User: The target is a carboxymuconolactone decarboxylase-like domain-containing protein from Bacillaceae, or possibly one domain of it.

Target sequence: MPWIKPAKQSDLKGMEIYSELDQPVPVFNRLIARSPEIFSAFMPLASAVKAGVLSEFETETVVVFVSKQNGCNFCYNGHGSLLKEISGNEEILEDLNEYQESSSFPDHLKHILVYAEKLVTSPQDLKKEDIKRLLEDGYSEKEIVEINQLISYTSYTNQTSIGLGL

Starting minibinder, 77 residues: GEEPLDAIMKQFPKAKRMQKISRRIREVEKAAGGSGSSAAEAEIAALRAQYDRILAEVASNLSPDNFEEFLFLFFGV

Predicted starting complex, target first:
Amino acid sequence: MPWIKPAKQSDLKGMEIYSELDQPVPVFNRLIARSPEIFSAFMPLASAVKAGVLSEFETETVVVFVSKQNGCNFCYNGHGSLLKEISGNEEILEDLNEYQESSSFPDHLKHILVYAEKLVTSPQDLKKEDIKRLLEDGYSEKEIVEINQLISYTSYTNQTSIGLGL
Amino acid sequence: GEEPLDAIMKQFPKAKRMQKISRRIREVEKAAGGSGSSAAEAEIAALRAQYDRILAEVASNLSPDNFEEFLFLFFGV
Repeated sequence: MPWIKPAKQSDLKGMEIYSELDQPVPVFNRLIARSPEIFSAFMPLASAVKAGVLSEFETETVVVFVSKQNGCNFCYNGHGSLLKEISGNEEILEDLNEYQESSSFPDHLKHILVYAEKLVTSPQDLKKEDIKRLLEDGYSEKEIVEINQLISYTSYTNQTSIGLGL
Repeated sequence: GEEPLDAIMKQFPKAKRMQKISRRIREVEKAAGGSGSSAAEAEIAALRAQYDRILAEVASNLSPDNFEEFLFLFFGV
């Protein structure tokens, strides 16, 4: 149970963005909706981040990985289940714990996970060379920003979930 | 034993599918403009049946208490 009372589905009907919302609106989003102003800015950002360069598999892999690093069990369990379904691999979460040695992830995705691990756990250790590695994989500067924003966005949602009692 | 949150969140993919179905129903309703065509009505009926089948599957996979929590987390009830 969350520590703050989430907005009810009925509370959302008066909002300008209501017609654009995927319904039913989950508890995570309904917690943010207790601030209509923040919710109105958050939902377009969430949509834009998910529309980036990475495939659904790559996106969910990054989300699951970052959620594990941040200790968000709510996020990890939900997205972990989705990643198993997308990949058709019941072992994918165990593979992710040892991602550098696993054959389940292509090299370019492993390089993103190395970058994500540093950004989440030791951001002061990041260097320009970490960006160079992604450029060498063929990502444009725009696409690297999208990857960075996916990781940062995931940490944002992890803190939101943990801090509001999910 | 499996923790309640773990059991509930294993159903997250089904909740996502239900959300996509709801979006599709609204798109069909909006395109029909409230006039209702028999093709639009048939599509909506099929989508609602699919939604109900997924919900029933979630209910069968969870204890009654965990299903109530699932409804709270995803449906606000």

What does the site look like?

Advisor: It includes the target's loop from Leu21 to Pro26, the adjoining Val27 and Arg30, a helical face from Phe74 to Glu85, and residues near the N-terminus. All structures and binding outcomes here come from computation, not measurement. Each step is compared with the template, the best design so far.

User: What does Phe75Val do in the binder's third helix?

Advisor: The starting design cannot be placed reliably on the target, so Phe75 has no assignable contacts. The mutation is predicted to improve binding and enters the template. The Val75 backbone hydrogen-bonds to target Gln9, and the smaller side chain may let the helix end settle more easily.

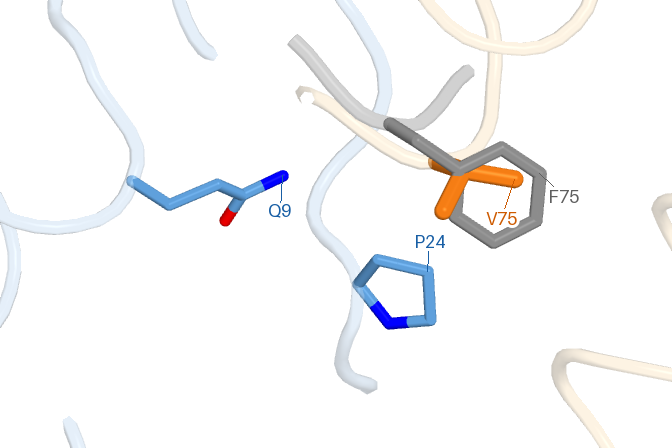
Phe75Val near target Gln9 and Pro24, with the old side chain gray, the new one orange and target residues blue. Only one of the repeated predictions is pictured each time, with dashes for its possible hydrogen bonds; the text follows the consensus of the predictions, so the two can differ.

User: And Pro13Tyr, in the first helix?

Advisor: Pro13 rests against target Ser81, Leu82 and Glu85. The variant underperforms in silico, so proline stays. No dependable pose emerges with tyrosine, whose large ring may not fit so close to the target helix.

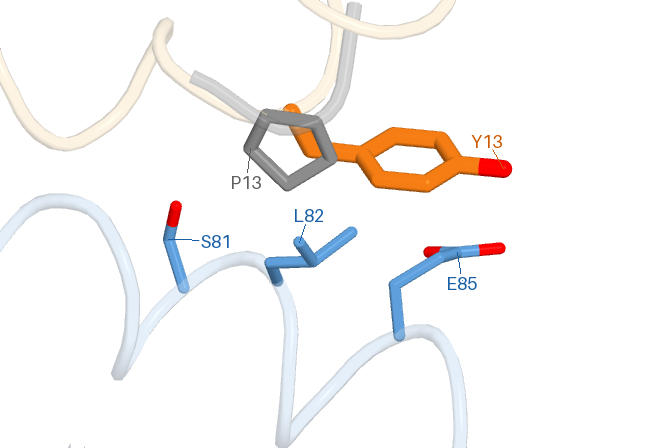
Pro13Tyr beside target Ser81, Leu82 and Glu85.

User: What about Gln19Lys with Lys20Thr, along the same helix?

Advisor: Gln19 lies against target Asp22, while Lys20 only grazes target Glu56. This pair is expected to reduce affinity sharply and is dropped. The binder's placement becomes uncertain, leaving no new contacts to explain the result, and neither mutation can be blamed alone.

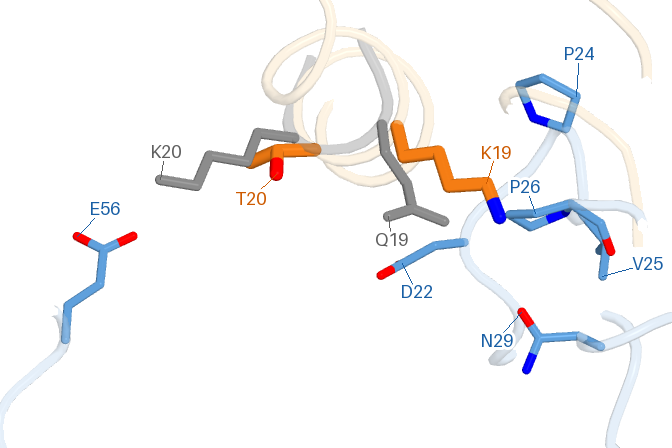
Gln19Lys and Lys20Thr laid onto the template's pose, near target Asp22, Pro24, Pro26 and Glu56.

User: How do Ala15Phe and Ser22Asn fare together?

Advisor: Both sit in the first helix, where Ala15 has no lasting target contact and Ser22 hydrogen-bonds to the backbone of target Gln23. The variant is expected to be a much stronger binder and becomes the template. Asn22 keeps that bond, and Phe15 lies against target Pro24 and Pro26. Binder Phe74 also gains contact with Pro26, while binder Phe72 leaves target Val27. Aromatic rings stack well on proline, which makes Phe15 a plausible contributor, although this step does not separate the two mutations.

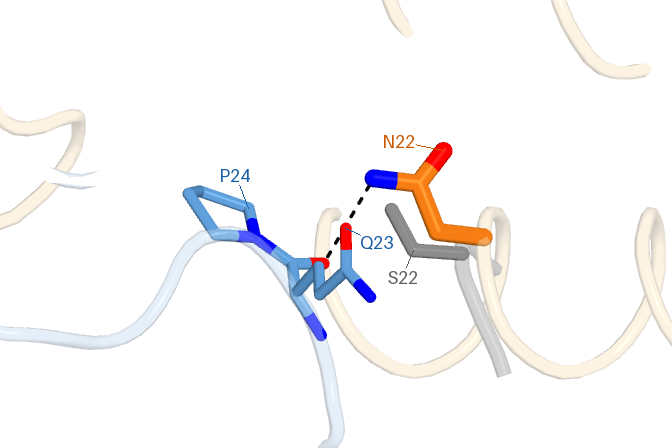
Ser22Asn beside target Gln23 and Pro24.

User: What happens with Val77Glu, at the binder's C-terminus?

Advisor: Val77 sits in a loop with no steady partner on the target. Glutamate is expected to enhance affinity and is carried forward. It nestles against target Lys8, Gln9 and Ser10, hydrogen-bonding to both the side chain and backbone of Ser10. Its own backbone bonds to target Arg30 and the Gln9 backbone. Within the binder, Gly76 takes over Val75's bond to Gln9, and Phe72 replaces Leu73 in packing against target Val27. A polar tail probably suits this polar patch.

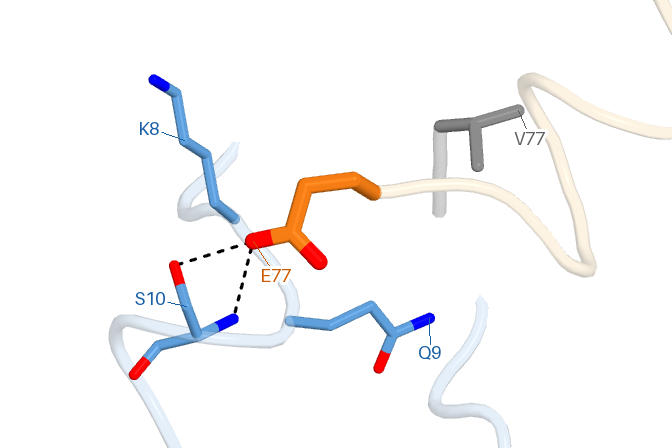
Val77Glu beside target Lys8, Gln9 and Ser10.

User: And Phe74Val in the binder's third helix?

Advisor: Binder Phe74 leans on target Pro26. The mutation is predicted to impair binding severely, so the template keeps phenylalanine. Valine merely brushes target Gln9, Pro24, Val25, Pro26 and Arg30. Some contacts form nearby, but binder Phe12 loses target His79, and binder Leu73 loses the target's own Phe74. The ring seems both to cover Pro26 and to help seat the wider interface.

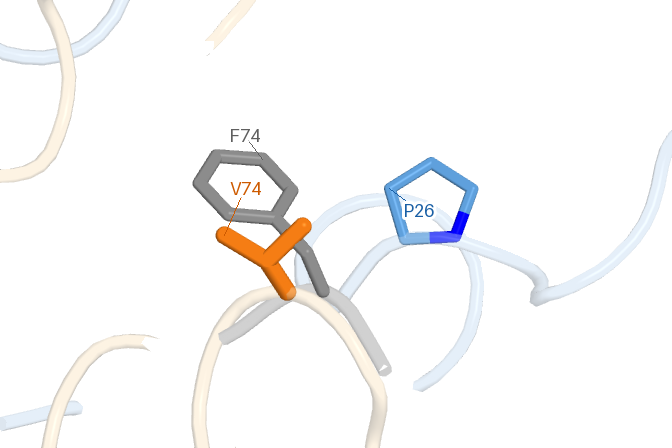
Binder Phe74Val beside target Pro26.

User: What about Phe12Trp plus Phe15Ile in the first helix?

Advisor: Phe12 contacts target Gly78, His79 and Leu82, and Phe15 covers target Pro24 and Pro26. This variant is expected to be a weaker binder and is set aside. Trp12 touches Pro26 and Gly78 but gives up His79 and Leu82, while Ile15 makes no consistent contact. Both replacements are hydrophobic, so shape probably matters, though either could account for the loss.

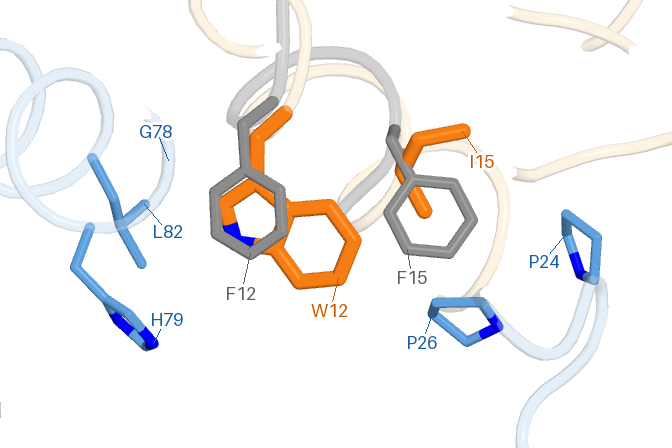
Phe12Trp and Phe15Ile among target Pro24, Pro26, Gly78, His79 and Leu82.

User: What does Glu3Thr do?

Advisor: Glu3, in the binder's opening loop, has no regular target contact. Predicted binding is essentially unchanged, and the template stands. Threonine finds no partner either, presumably because this position lies outside the interface.

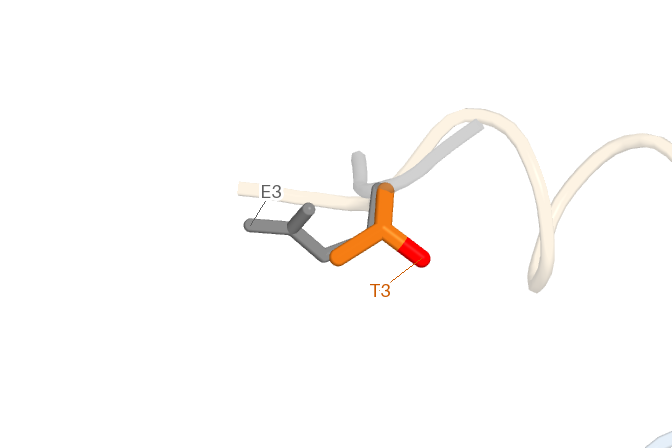
Glu3Thr, with no target residue close enough to draw.

User: And Asp6Glu combined with Glu77Val?

Advisor: Asp6, in the first helix, hydrogen-bonds to target Asn77, while binder Glu77 engages target Lys8 through Ser10 and Arg30. The pair performs about like the template in silico and is not adopted. Glu6 rests against Asn77 without the hydrogen bond, Val77 loses the tail's contacts, and the bond to target Gln9 shifts from binder Gly76 to Val75. Given the earlier gain from Val77Glu, the contacts do not explain this tie. Glu6 might compensate, but it is not tested alone.

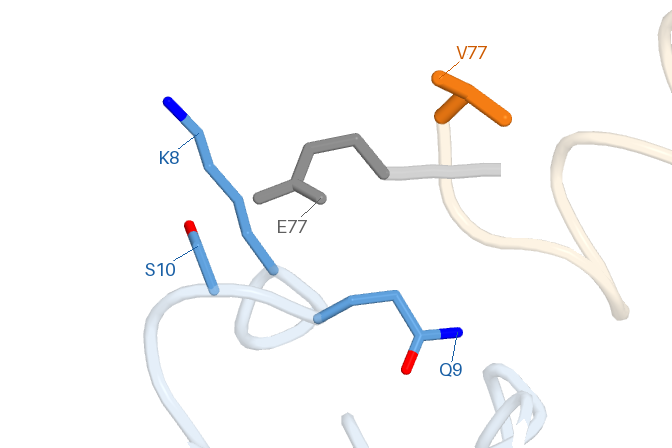
Glu77Val near target Lys8, Gln9 and Ser10.

User: How does Phe15Arg compare?

Advisor: Phe15 spans target Pro24 and Pro26. Arginine is expected to reduce affinity greatly, so phenylalanine remains. Arg15 reaches only Pro26, binder Phe74 loses that proline, and binder Glu77 sheds some contacts. A flexible, charged chain is probably a poor substitute for a flat ring on this nonpolar surface. This single mutation supports a role for Phe15 itself.

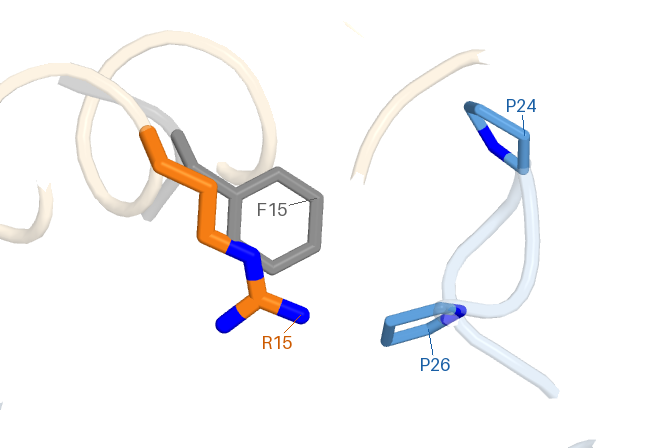
Phe15Arg beside target Pro24 and Pro26.

User: What comes of Arg17Gly with Glu77Phe?

Advisor: Arg17, in the first helix, forms a salt bridge with target Glu85, and Glu77 holds the polar patch around target Gln9. Together the mutations are predicted to impair binding, and neither is kept. Gly17 loses the bridge, and Phe77 only skims target Lys8 and Arg30. Lost polar contacts at either site could be responsible, and glycine may also loosen the helix.

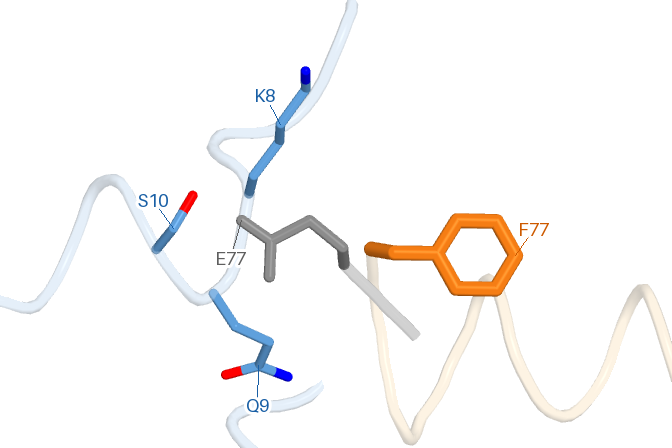
Glu77Phe near target Lys8, Gln9 and Ser10.

User: And Gln50Glu, in the second helix?

Advisor: Gln50 has no stable contact with the target. Expected affinity stays about level, leaving the template as it is. Glu50 likewise has no partner, which probably explains the tolerance, although binder Glu77 no longer packs against target Ser10.

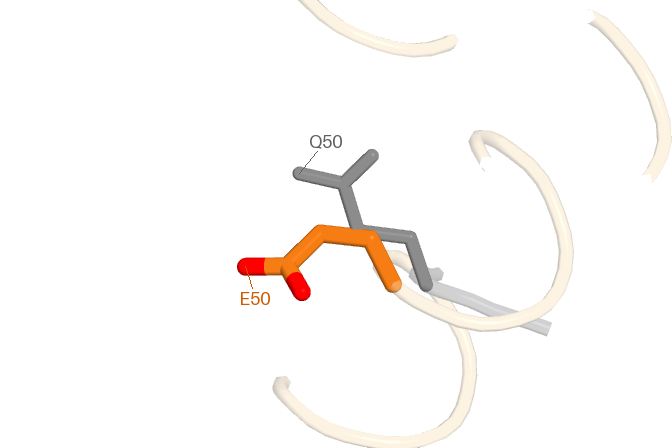
Gln50Glu, with no target residue near enough to show.

User: What about Arg23Ala, in the first helix?

Advisor: Arg23 makes a salt bridge with target Asp22. The mutation is predicted to leave binding much the same and is not carried forward. Alanine loses the bridge, while binder Gln19 gains contact with target Gln23. That may offset the loss, or the bridge may be worth little, as is common where water competes for the charges.

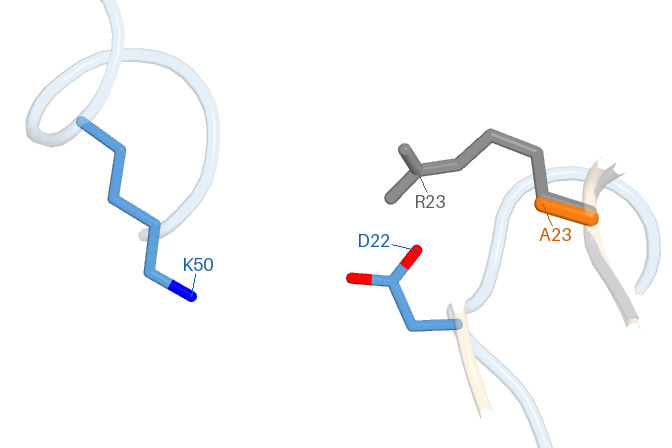
Arg23Ala with target Asp22 and Lys50.

User: How does Val75Ala fare?

Advisor: Val75 makes only glancing contact with target Gln9 and Pro24. Alanine underperforms in silico, so valine stays. Ala75 grazes the same residues, binder Arg26 gains a bond to the backbone of target Ser19, and binder Glu77 changes how it bonds to Gln9. These contacts offer no clear explanation. With valine ahead of both phenylalanine and alanine, an intermediate size may fit best.

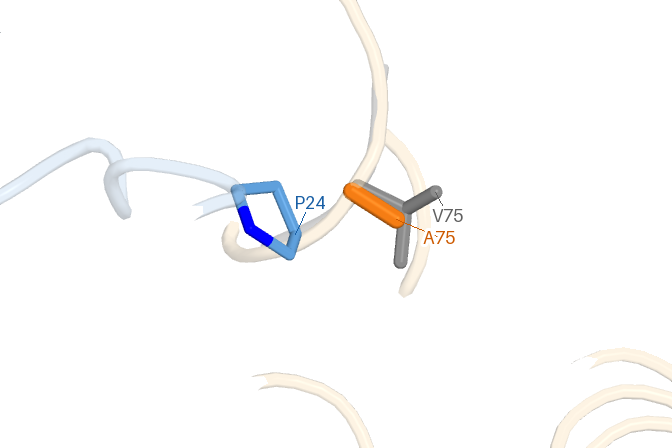
Val75Ala beside target Pro24.

User: What does Glu77Gln do to the tail?

Advisor: Glu77 contacts target Lys8, Gln9, Ser10 and Arg30. The variant is expected to bind about equally well, and the template keeps glutamate. Gln77 retains only the backbone-to-backbone bond with Gln9, to which binder Val75 adds a bond. Neither the negative charge nor the full set of contacts appears essential.

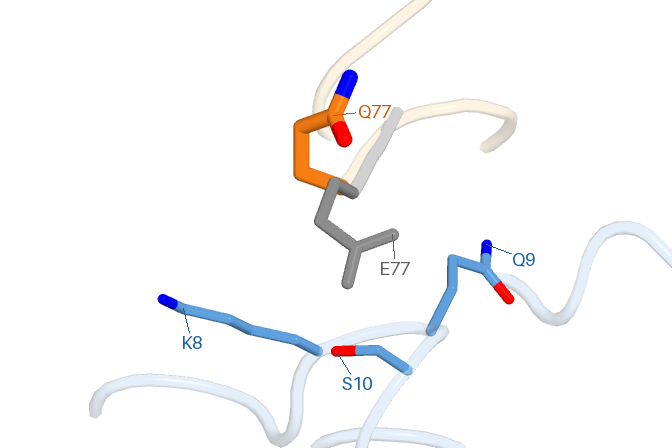
Glu77Gln beside target Lys8, Gln9 and Ser10.

User: And Tyr51Trp, in the second helix?

Advisor: Tyr51 scarcely reaches target Pro24. This step makes no appreciable difference in silico, so tyrosine is retained. Tryptophan has no persistent target contact, suggesting that the position is too peripheral for a larger ring to help.

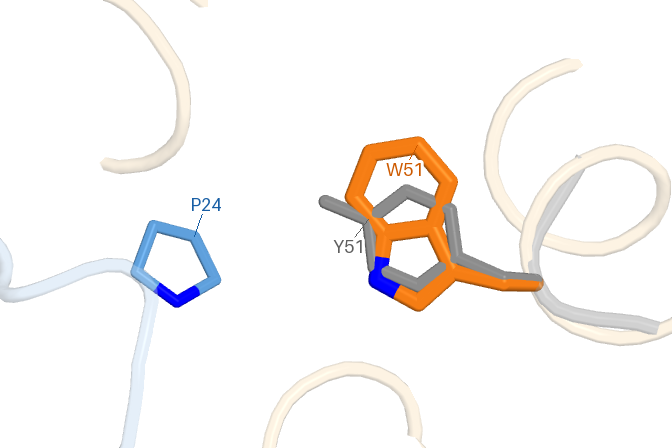
Tyr51Trp near target Pro24.

User: What about Glu69Gln, in the third helix?

Advisor: Glu69 lightly touches target Met1. Predicted affinity is about the same, and the template is unchanged. Gln69 sits more firmly against Met1, while binder Glu77 alters its bond to target Gln9 and loses packing with Ser10. Chain ends are often mobile, so contact with Met1 may add little.

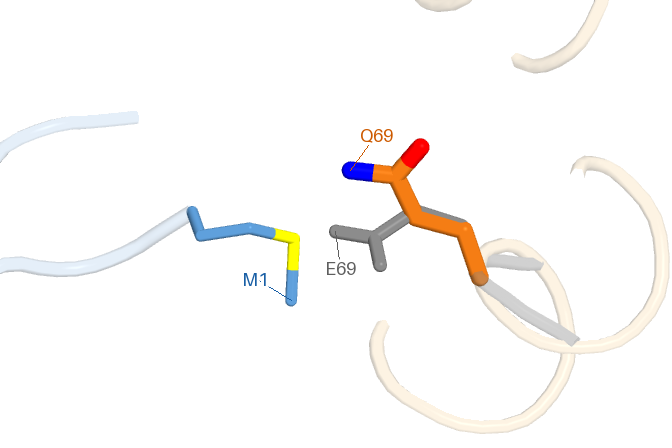
Glu69Gln beside target Met1.

User: Which design is best overall?

Advisor: The template carrying Ala15Phe, Ser22Asn, Phe75Val and Val77Glu. It is expected to be a far stronger binder than the start, and its interface is modelled with confidence.

Its sequence is: GEEPLDAIMKQFPKFKRMQKINRRIREVEKAAGGSGSSAAEAEIAALRAQYDRILAEVASNLSPDNFEEFLFLFVGE

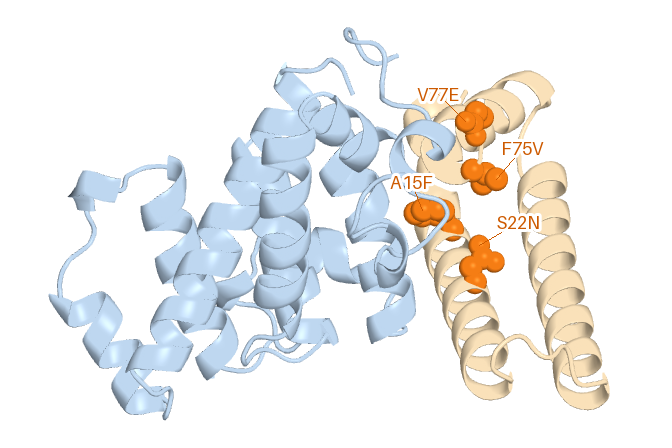
The whole final complex, with the target pale blue, the binder pale orange and side chains that differ from the start as orange spheres.

User: What does this target want from a binder?

Advisor: The predictions most clearly favor aromatic rings against the target's loop prolines: binder Phe15 on Pro24 and Pro26, and binder Phe74 on Pro26. Alongside them, the binder's polar Gln19, Asn22 and Arg26 hydrogen-bond to that loop's backbone, though their individual worth is untested.

Against the target helix, the favored design places nonpolar Leu5, Met9, Phe12 and a compact Pro13, flanked by Asp6 and Arg17, which pair with target Asn77 and Glu85. Binder Phe72 and Leu73 meet the area around target Val27. The predictions also prefer a medium-sized valine at binder position 75. At 77, glutamate and glutamine do similarly well, though the case for a polar residue is mixed, since valine ties when paired with Asp6Glu. Binder positions 3, 23, 50, 51 and 69 tolerate the substitutions tried.

The predictions argue most strongly against Phe15Arg, Phe74Val and the pairing of Gln19Lys with Lys20Thr. They also disfavor tyrosine at binder position 13, phenylalanine or alanine at 75, Phe12Trp with Phe15Ile, and Arg17Gly with Glu77Phe.